Mutating a nanobody against a vertebrate NAD(P)-binding domain protein

The target is a vertebrate NAD(P)-binding domain-containing protein, and the sequence here may be just one domain of it. The site combines a hydrophobic helical surface, a nearby loop, and a stretch of loop and strand with basic side chains close by. The binder is a 121-residue nanobody (VHH) that reaches it mainly through CDR3.

Target sequence: MKIALLGATGQTGQYLVKQALEQGHTVTAIVRNPEKLTVHHDNLKVVKADIFSANSLKTHFKDQDVVMSCLGFPASFFSVVTGYTMSMAAVIGAMREARVNRVITMTSWYTEPNSGTQSSYLIRFLLLPMIRSVLNNMYEMESFLQETQDINWTVVRPPGLKNLPATAQEFLTHEGYFVPDSSGQPARSAVGRGDVARFMLSLLNNNAWVKQGVAITTK

Starting nanobody: QVQLQESGGGLVQAGGSLRLSCTYSGQTSGIAAMGWFRQAPGKERETVATIIFSTGSTQYADAVKGRFTISRDNAKDTVYLEMNSLKPEDTAVYYCASISLDYAAHYEINWGQGTQVTVSS

Computed backbone of the complex, before any changes:
Amino acid sequence: MKIALLGATGQTGQYLVKQALEQGHTVTAIVRNPEKLTVHHDNLKVVKADIFSANSLKTHFKDQDVVMSCLGFPASFFSVVTGYTMSMAAVIGAMREARVNRVITMTSWYTEPNSGTQSSYLIRFLLLPMIRSVLNNMYEMESFLQETQDINWTVVRPPGLKNLPATAQEFLTHEGYFVPDSSGQPARSAVGRGDVARFMLSLLNNNAWVKQGVAITTK
Amino acid sequence: QVQLQESGGGLVQAGGSLRLSCTYSGQTSGIAAMGWFRQAPGKERETVATIIFSTGSTQYADAVKGRFTISRDNAKDTVYLEMNSLKPEDTAVYYCASISLDYAAHYEINWGQGTQVTVSS
């Protein structure tokens, strides 16, 4: 398949580029700083574009089969985060013009404001307040996608991330904002970035999560 | 990755004091917060005290408020828990934990191995 990828220079995006190329896909990596992406491959094209401009993106979406995004934006205590909503609005606008109708993007566990109440004290009272600005904008982006009827979107929600390569471990999935165990408490609350990439690529052959969000972890 | 090592636990009589240390090493530039947690036999692990690195803001469990103090020494890459007026109820394994954030606010949580604190009556 032909993949237009945003966030390729990020840690998860680098696993996604590597795995997509190994699986025989063609990748157009859309980046701000091309020199940060050191992978070279005959099926990899690296282009520079403004991720907040539909006009900048649409030329790179032409003839693509799917758009994937691993974009991330930093937390802020004193200002709102807008990068998730602004970049996705540009992506959707460009997809409509290029007539690409499949997007797979990444947010996080706990993006819905009340979904953290079953988590540990460390997560609920320390972590989530620290990253609330990011979670809010991720949730706003998800809400925007839920109103988007002409695009086959999927939102992948991972827990805490470790910089580890893909494994053969089985995924656990849930339609909510975390993966519960049998008692309703959060299951394994960390995954490798390589496994997030493995899951996102598996969605190319699986329509189960079209127009849905999916929380993931590994067993 | 961040490595955490606790020390300073031991046996102390009720009313006594201990100072726990947690030395952090490895990829420490991303640490946004640290805390002390404890687990008594047969109980769930609970928060004792936390500190946010960027602001110095601290928070304490009600059971230890006024008796315990969390602090950070940047020069020594160490977070302390000063425990005063110790009670038998404070008997537990004490754990240090860190939260690291990357540029994109992806998080990683790391735990130390724990240090035993035993308060005799």

Numbering runs sequentially along each chain rather than following an antibody scheme. Every structure and binding effect below is computed, and none is measured. All mutations are in the nanobody, and each mutant is built on and compared with the reference, meaning the best design so far, initially the starting sequence.

1. For the D102F mutant, the predicted strength of binding shrinks sharply. In the reference, D102 in CDR3 forms a salt bridge with target R193. Phenylalanine has no charge to offer that arginine, and the mutant cannot be placed on the target with any confidence. The likely lesson is that a hydrophobic ring is no substitute for this charge pair, so D102 stays.

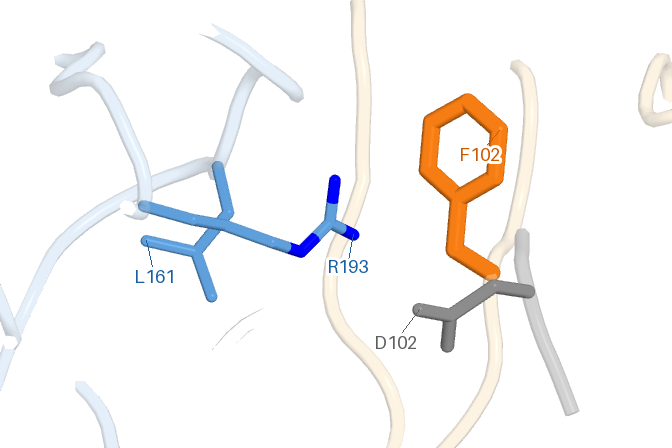
D102F near target L161 and R193, with the old side chain in gray, the new one in orange and target residues in blue. These views use one predicted model apiece and draw its polar contacts as dashes; the text follows the consensus of the predictions, so the two can differ.

2. Adding Y107F to the binder is predicted to make binding much weaker. This CDR3 tyrosine rests against target L127, I131, P159 and G160. Its side chain hydrogen-bonds to the backbone of G160, while its own backbone pairs with that of target L161. Phenylalanine keeps the ring and drops only the hydroxyl, yet no reliable complex emerges. That suggests the hydroxyl helps fix the ring in position, and the tyrosine is kept.

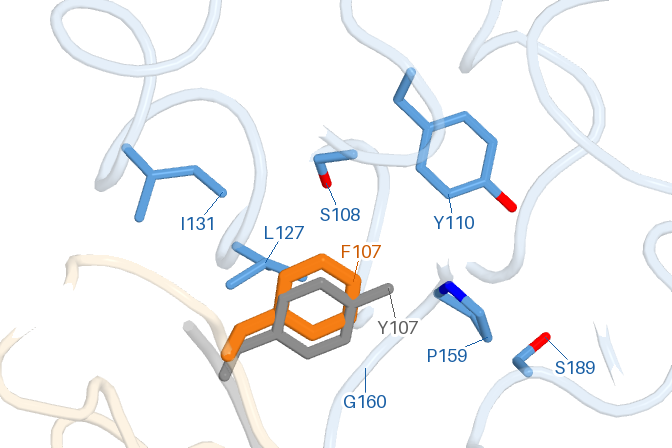
Y107F among target residues including L127, I131, P159 and G160.

3. For I99F, we'd expect binding to be far weaker than the reference's. I99, early in CDR3, nestles against L122, L126 and L127 on the target's helical surface. Phenylalanine is also hydrophobic, but it is larger and flat, and it may not fit among three leucines. The mutant's binding geometry is too uncertain to check that idea. The starting design remains the reference.

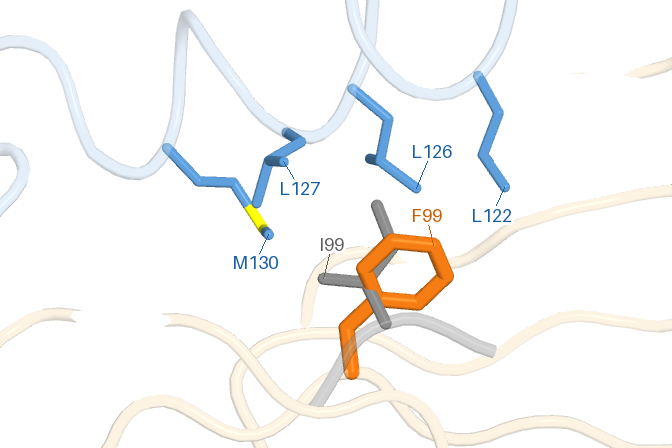
I99F beside target L122, L126, L127 and M130.

4. In simulations of the complex, Y103M+A105G is predicted to bind more favorably than the reference. Both positions are in CDR3, and M103 leans on target P74 just as the tyrosine did. G105 gives up alanine's contact with target V134 and makes a backbone-to-backbone hydrogen bond with target F73. Next door, the backbone of binder A104 gains hydrogen bonds to the F73 backbone and to target Y84. Binder H106 leaves target M106 and hydrogen-bonds to target R193. Glycine's flexibility plausibly lets the two loops settle together, though neither mutation is tested alone. This pair becomes the new reference.

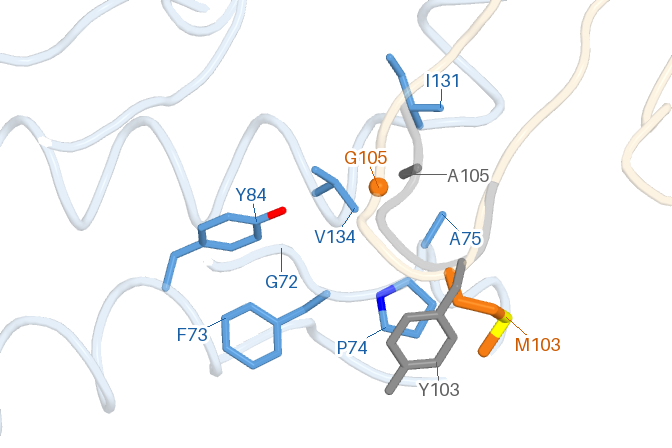
Y103M+A105G with target residues including F73, P74, Y84 and V134.

5. Next is N110E, and the predicted outcome is essentially no change in affinity. N110, late in CDR3, hydrogen-bonds to target K162, and glutamate turns that into a salt bridge. Meanwhile, binder H106 loses its hydrogen bond to target R193. The two changes may cancel, or a second acid may add little when binder E108 already pairs with the same lysine. The mutation is not carried forward.

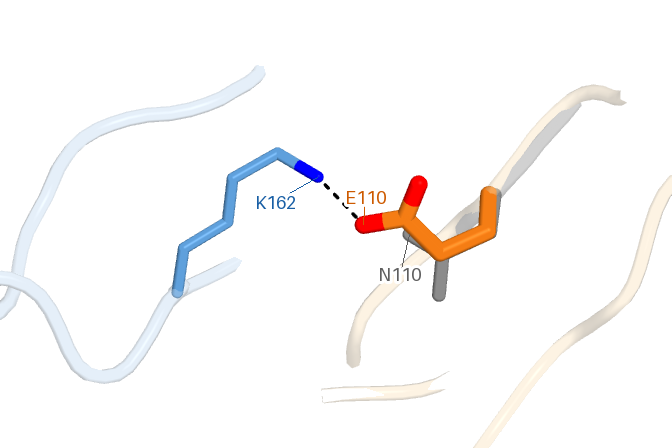
N110E next to target K162.

6. For the I99V+G105N mutant, computed binding strength falls steeply. Valine takes a carbon away from the side chain that meets target L122, L126 and L127. Asparagine adds a polar side chain where glycine's backbone bonds to target F73. Thinner packing or a disturbed loop could each be responsible, but there is no trustworthy model of the complex to separate them. Both mutations are dropped.

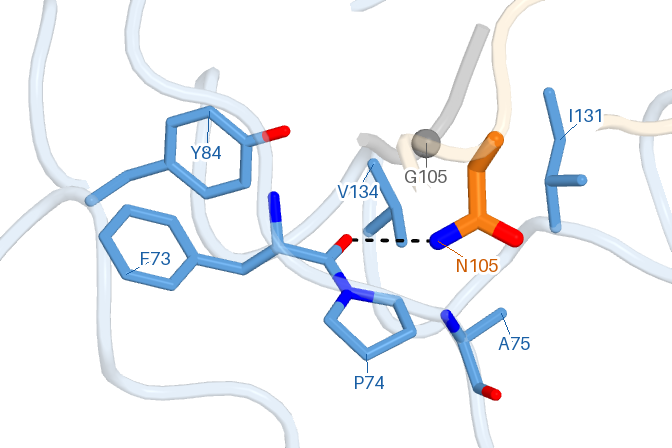
G105N with target residues including F73, P74, A75 and V134.

7. Adding Y107F, this time to the reference carrying Y103M+A105G, is expected to make binding much weaker. The tyrosine has the same contacts here as before, including the hydrogen bond to the target's G160 backbone, and the mutant again finds no convincing way to sit. The extra backbone bonds elsewhere in CDR3 apparently cannot make up for the missing hydroxyl. The reference is unchanged.

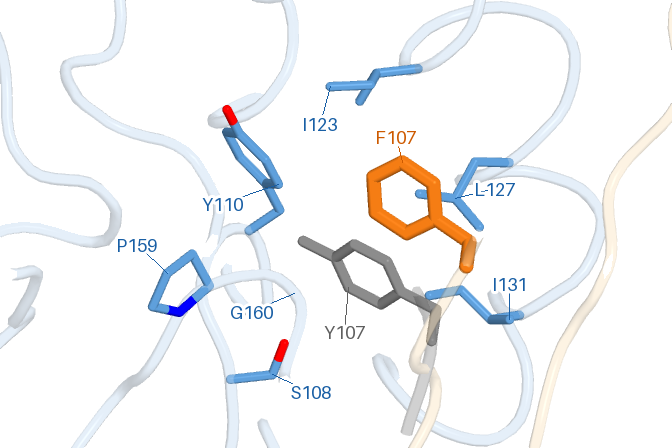
Y107F in the Y103M+A105G background, with target residues including L127, I131, P159 and G160.

8. With E108F+I109Y, we'd expect far weaker binding than with the reference. In CDR3, E108 lies against target K162 and forms a salt bridge with it, while I109 touches target L122 and I123. The mutant removes the charge and puts two bulky rings directly after binder Y107. Its placement on the target is unresolved, so lost charge and crowding are both only candidate explanations. Neither mutation is kept.

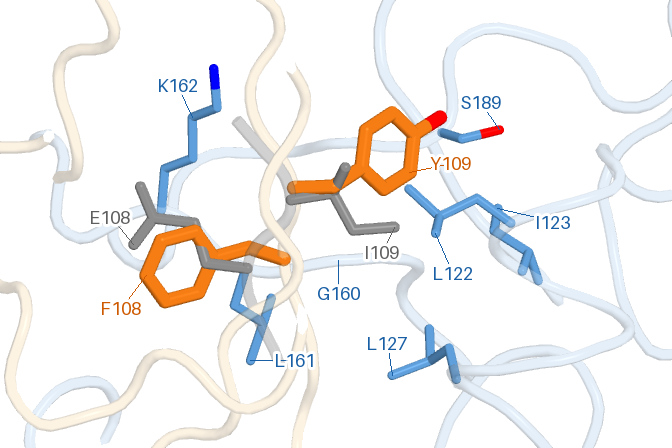
E108F+I109Y with target residues including L122, I123 and K162.

9. In simulations, I52L+E108R is predicted to bind much less favorably than the reference. I52 in CDR2 only grazes target L126, and leucine is a conservative replacement. E108R, by contrast, puts a positive charge where an acid paired with target K162. Repulsion is the natural suspect, and this is the second poor result that involves losing E108. Still, both came with another mutation and neither gives a dependable structure. The reference stands.

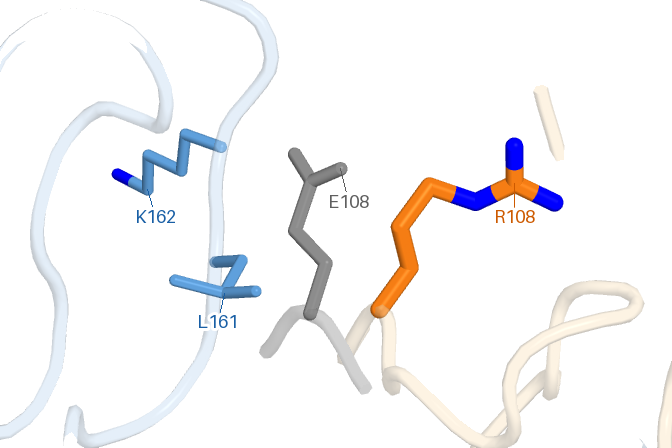
E108R near target L161 and K162.

10. For H106R, the predicted outcome is a gain of affinity. The CDR3 histidine touches target L161 and hydrogen-bonds to target R193. Arginine keeps the L161 contact and exchanges that bond for one to the backbone of target T107. Framework residue T47 of the binder also regains a contact with target Y121. Arginine's long side chain probably suits this spot because it can lie along the leucine and still reach a backbone acceptor, even with R193 nearby. H106R joins the reference.

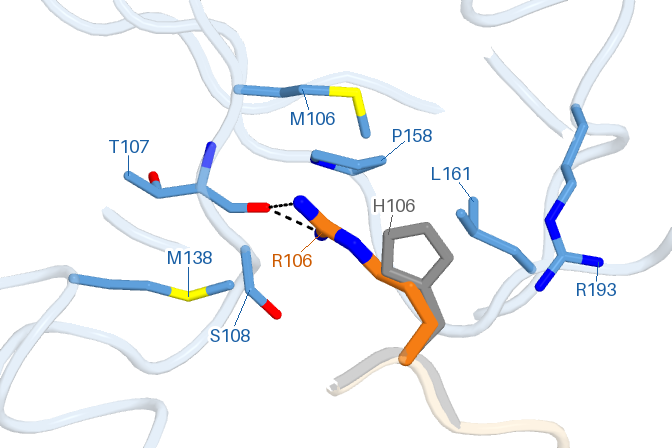
H106R with target residues including M106, T107, L161 and R193.

11. For the A32N+Y107V mutant, the modelled strength of binding drops a long way. A32 in CDR1 touches target M130, and asparagine brings a polar group to that hydrophobic contact. Valine at 107 lacks both the ring that spans target L127, I131 and P159 and the hydroxyl that reaches target G160. No credible bound arrangement is found. Given the Y107F results, losing the tyrosine could be enough, which leaves the effect of A32N unknown. Both are discarded.

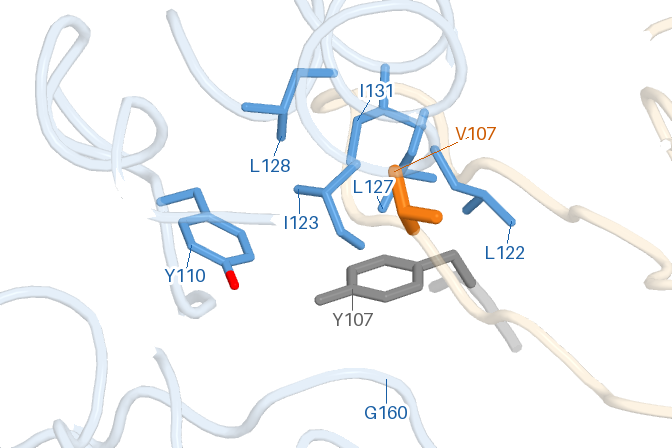
Y107V, with the mutant laid onto the earlier design's pose, among target residues including L127, I131 and G160.

12. Adding S100T+G105F to the binder is predicted to leave binding about the same. At CDR3 position 100, neither serine nor threonine makes lasting contact with the target. F105 replaces glycine's backbone bond to target F73 with packing against target P74, A75 and V134. Binder A104 loses its own bond to F73, binder M103 comes off P74, and binder T47 leaves target Y121. New hydrophobic contact seems roughly to repay those losses, so position 105 evidently has room for a large side chain. The reference keeps S100 and G105.

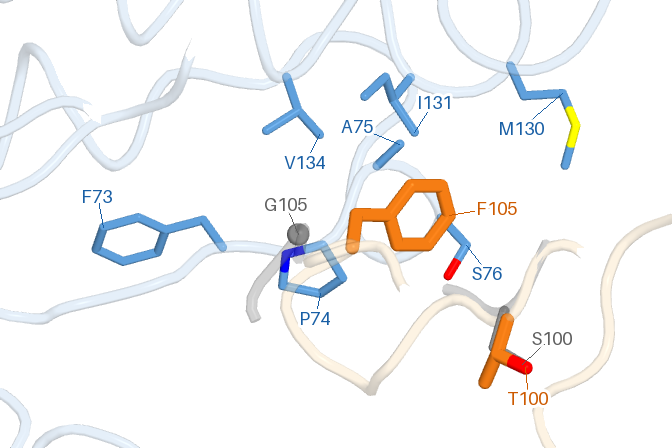
S100T+G105F with target residues including F73, P74, A75 and V134.

13. For A32Y, we'd expect binding to be much weaker than the reference's. The tyrosine keeps alanine's contact with target M130 and adds a hydrogen bond to the backbone of target L126, while binder I109 picks up target I123. However, the neighboring binder residue A33 loses contact with both L126 and M130. The ring may be wedging CDR1 away from the helix, although the contacts don't fully explain so large a loss. A32 stays.

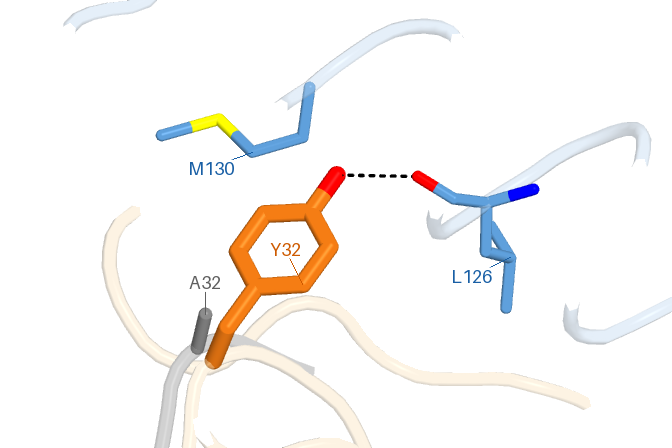
A32Y against target L126 and M130.

14. In the modelled complex, S54L+A97M is predicted to bind more favorably than the reference. S54 in CDR2 has no consistent partner, whereas leucine reaches target F77. A97, at the base of CDR3, only brushes target L122, and methionine makes proper contact with it. Binder I99 shifts from target L122 to M130, and binder T47 loses target Y121. Both mutations seem to extend hydrophobic side chains into underused space, though their shares of the gain can't be separated. Both are carried forward.

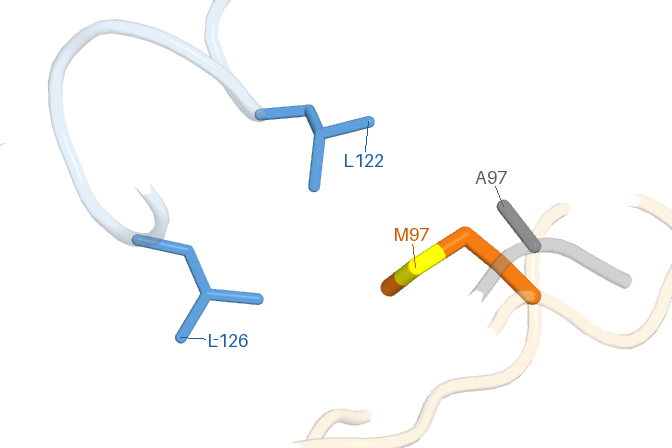
A97M beside target L122 and L126.

15. With G105N+R106K, the predicted outcome is a large loss of affinity. N105 hydrogen-bonds to the backbones of target F73 and A75 and touches target P74, A75 and V134. K106 still lies against target M106 and L161 but lacks arginine's bond to the target T107 backbone. Binder M103 loses target P74, binder A104 loses its bond to F73, and binder Y107 loses target I131. The first two of those losses are tolerated in mutant 12, so the missing T107 bond or the loosened tyrosine may matter more. G105N also appears in mutant 6, but neither result isolates it. The reference is retained.

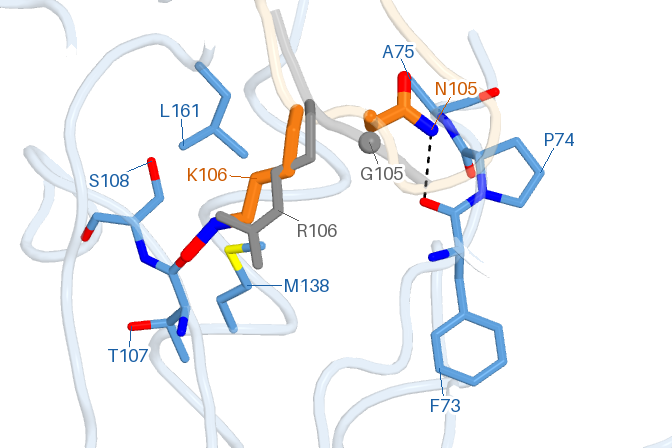
G105N+R106K with target residues including F73, A75, T107 and L161.

The best design overall is mutant 14, which carries S54L+A97M+Y103M+A105G+H106R. It is predicted to bind far better than the starting nanobody, and its interface is modelled with confidence.

Final nanobody: QVQLQESGGGLVQAGGSLRLSCTYSGQTSGIAAMGWFRQAPGKERETVATIIFLTGSTQYADAVKGRFTISRDNAKDTVYLEMNSLKPEDTAVYYCMSISLDMAGRYEINWGQGTQVTVSS

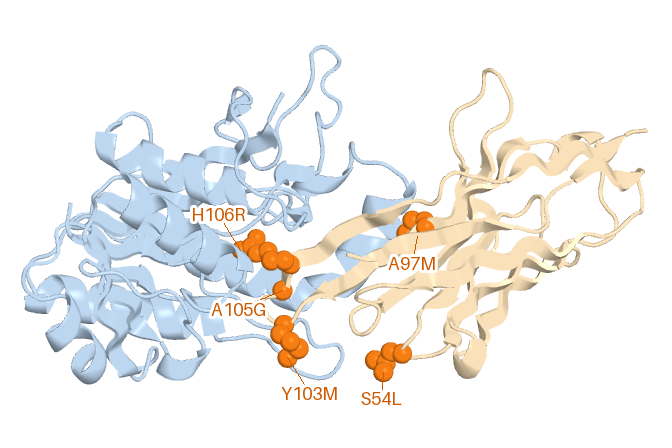
The whole final complex, with the target in pale blue, the nanobody in pale orange and side chains that differ from the start as orange spheres.

So what does this target want from a binder? The predictions favor a CDR3 anchored by Y107, with its ring against target L127 and I131 and its hydroxyl bonded to the G160 backbone. They favor an acid at binder 102 facing target R193, probably another at 108 facing target K162, and arginine at 106 reaching the target T107 backbone. Along the target's F73 loop, binder M103 with G105 is favored and comes with backbone hydrogen bonds, though phenylalanine at 105 does about as well alongside S100T.

For the hydrophobic surface formed by target L122, L126, L127 and M130, the predictions favor closely fitting nonaromatic side chains at binder A32, A33, M97 and I99, backed by framework F37 and W111. Binder L54 extends the coverage to target F77. They argue against rings at binder 32 or 99, against removing the acids or the Y107 hydroxyl, and more tentatively against asparagine at 105. They also caution against judging a mutation by its new hydrogen bonds alone, since its neighbors can lose their contacts at the same time.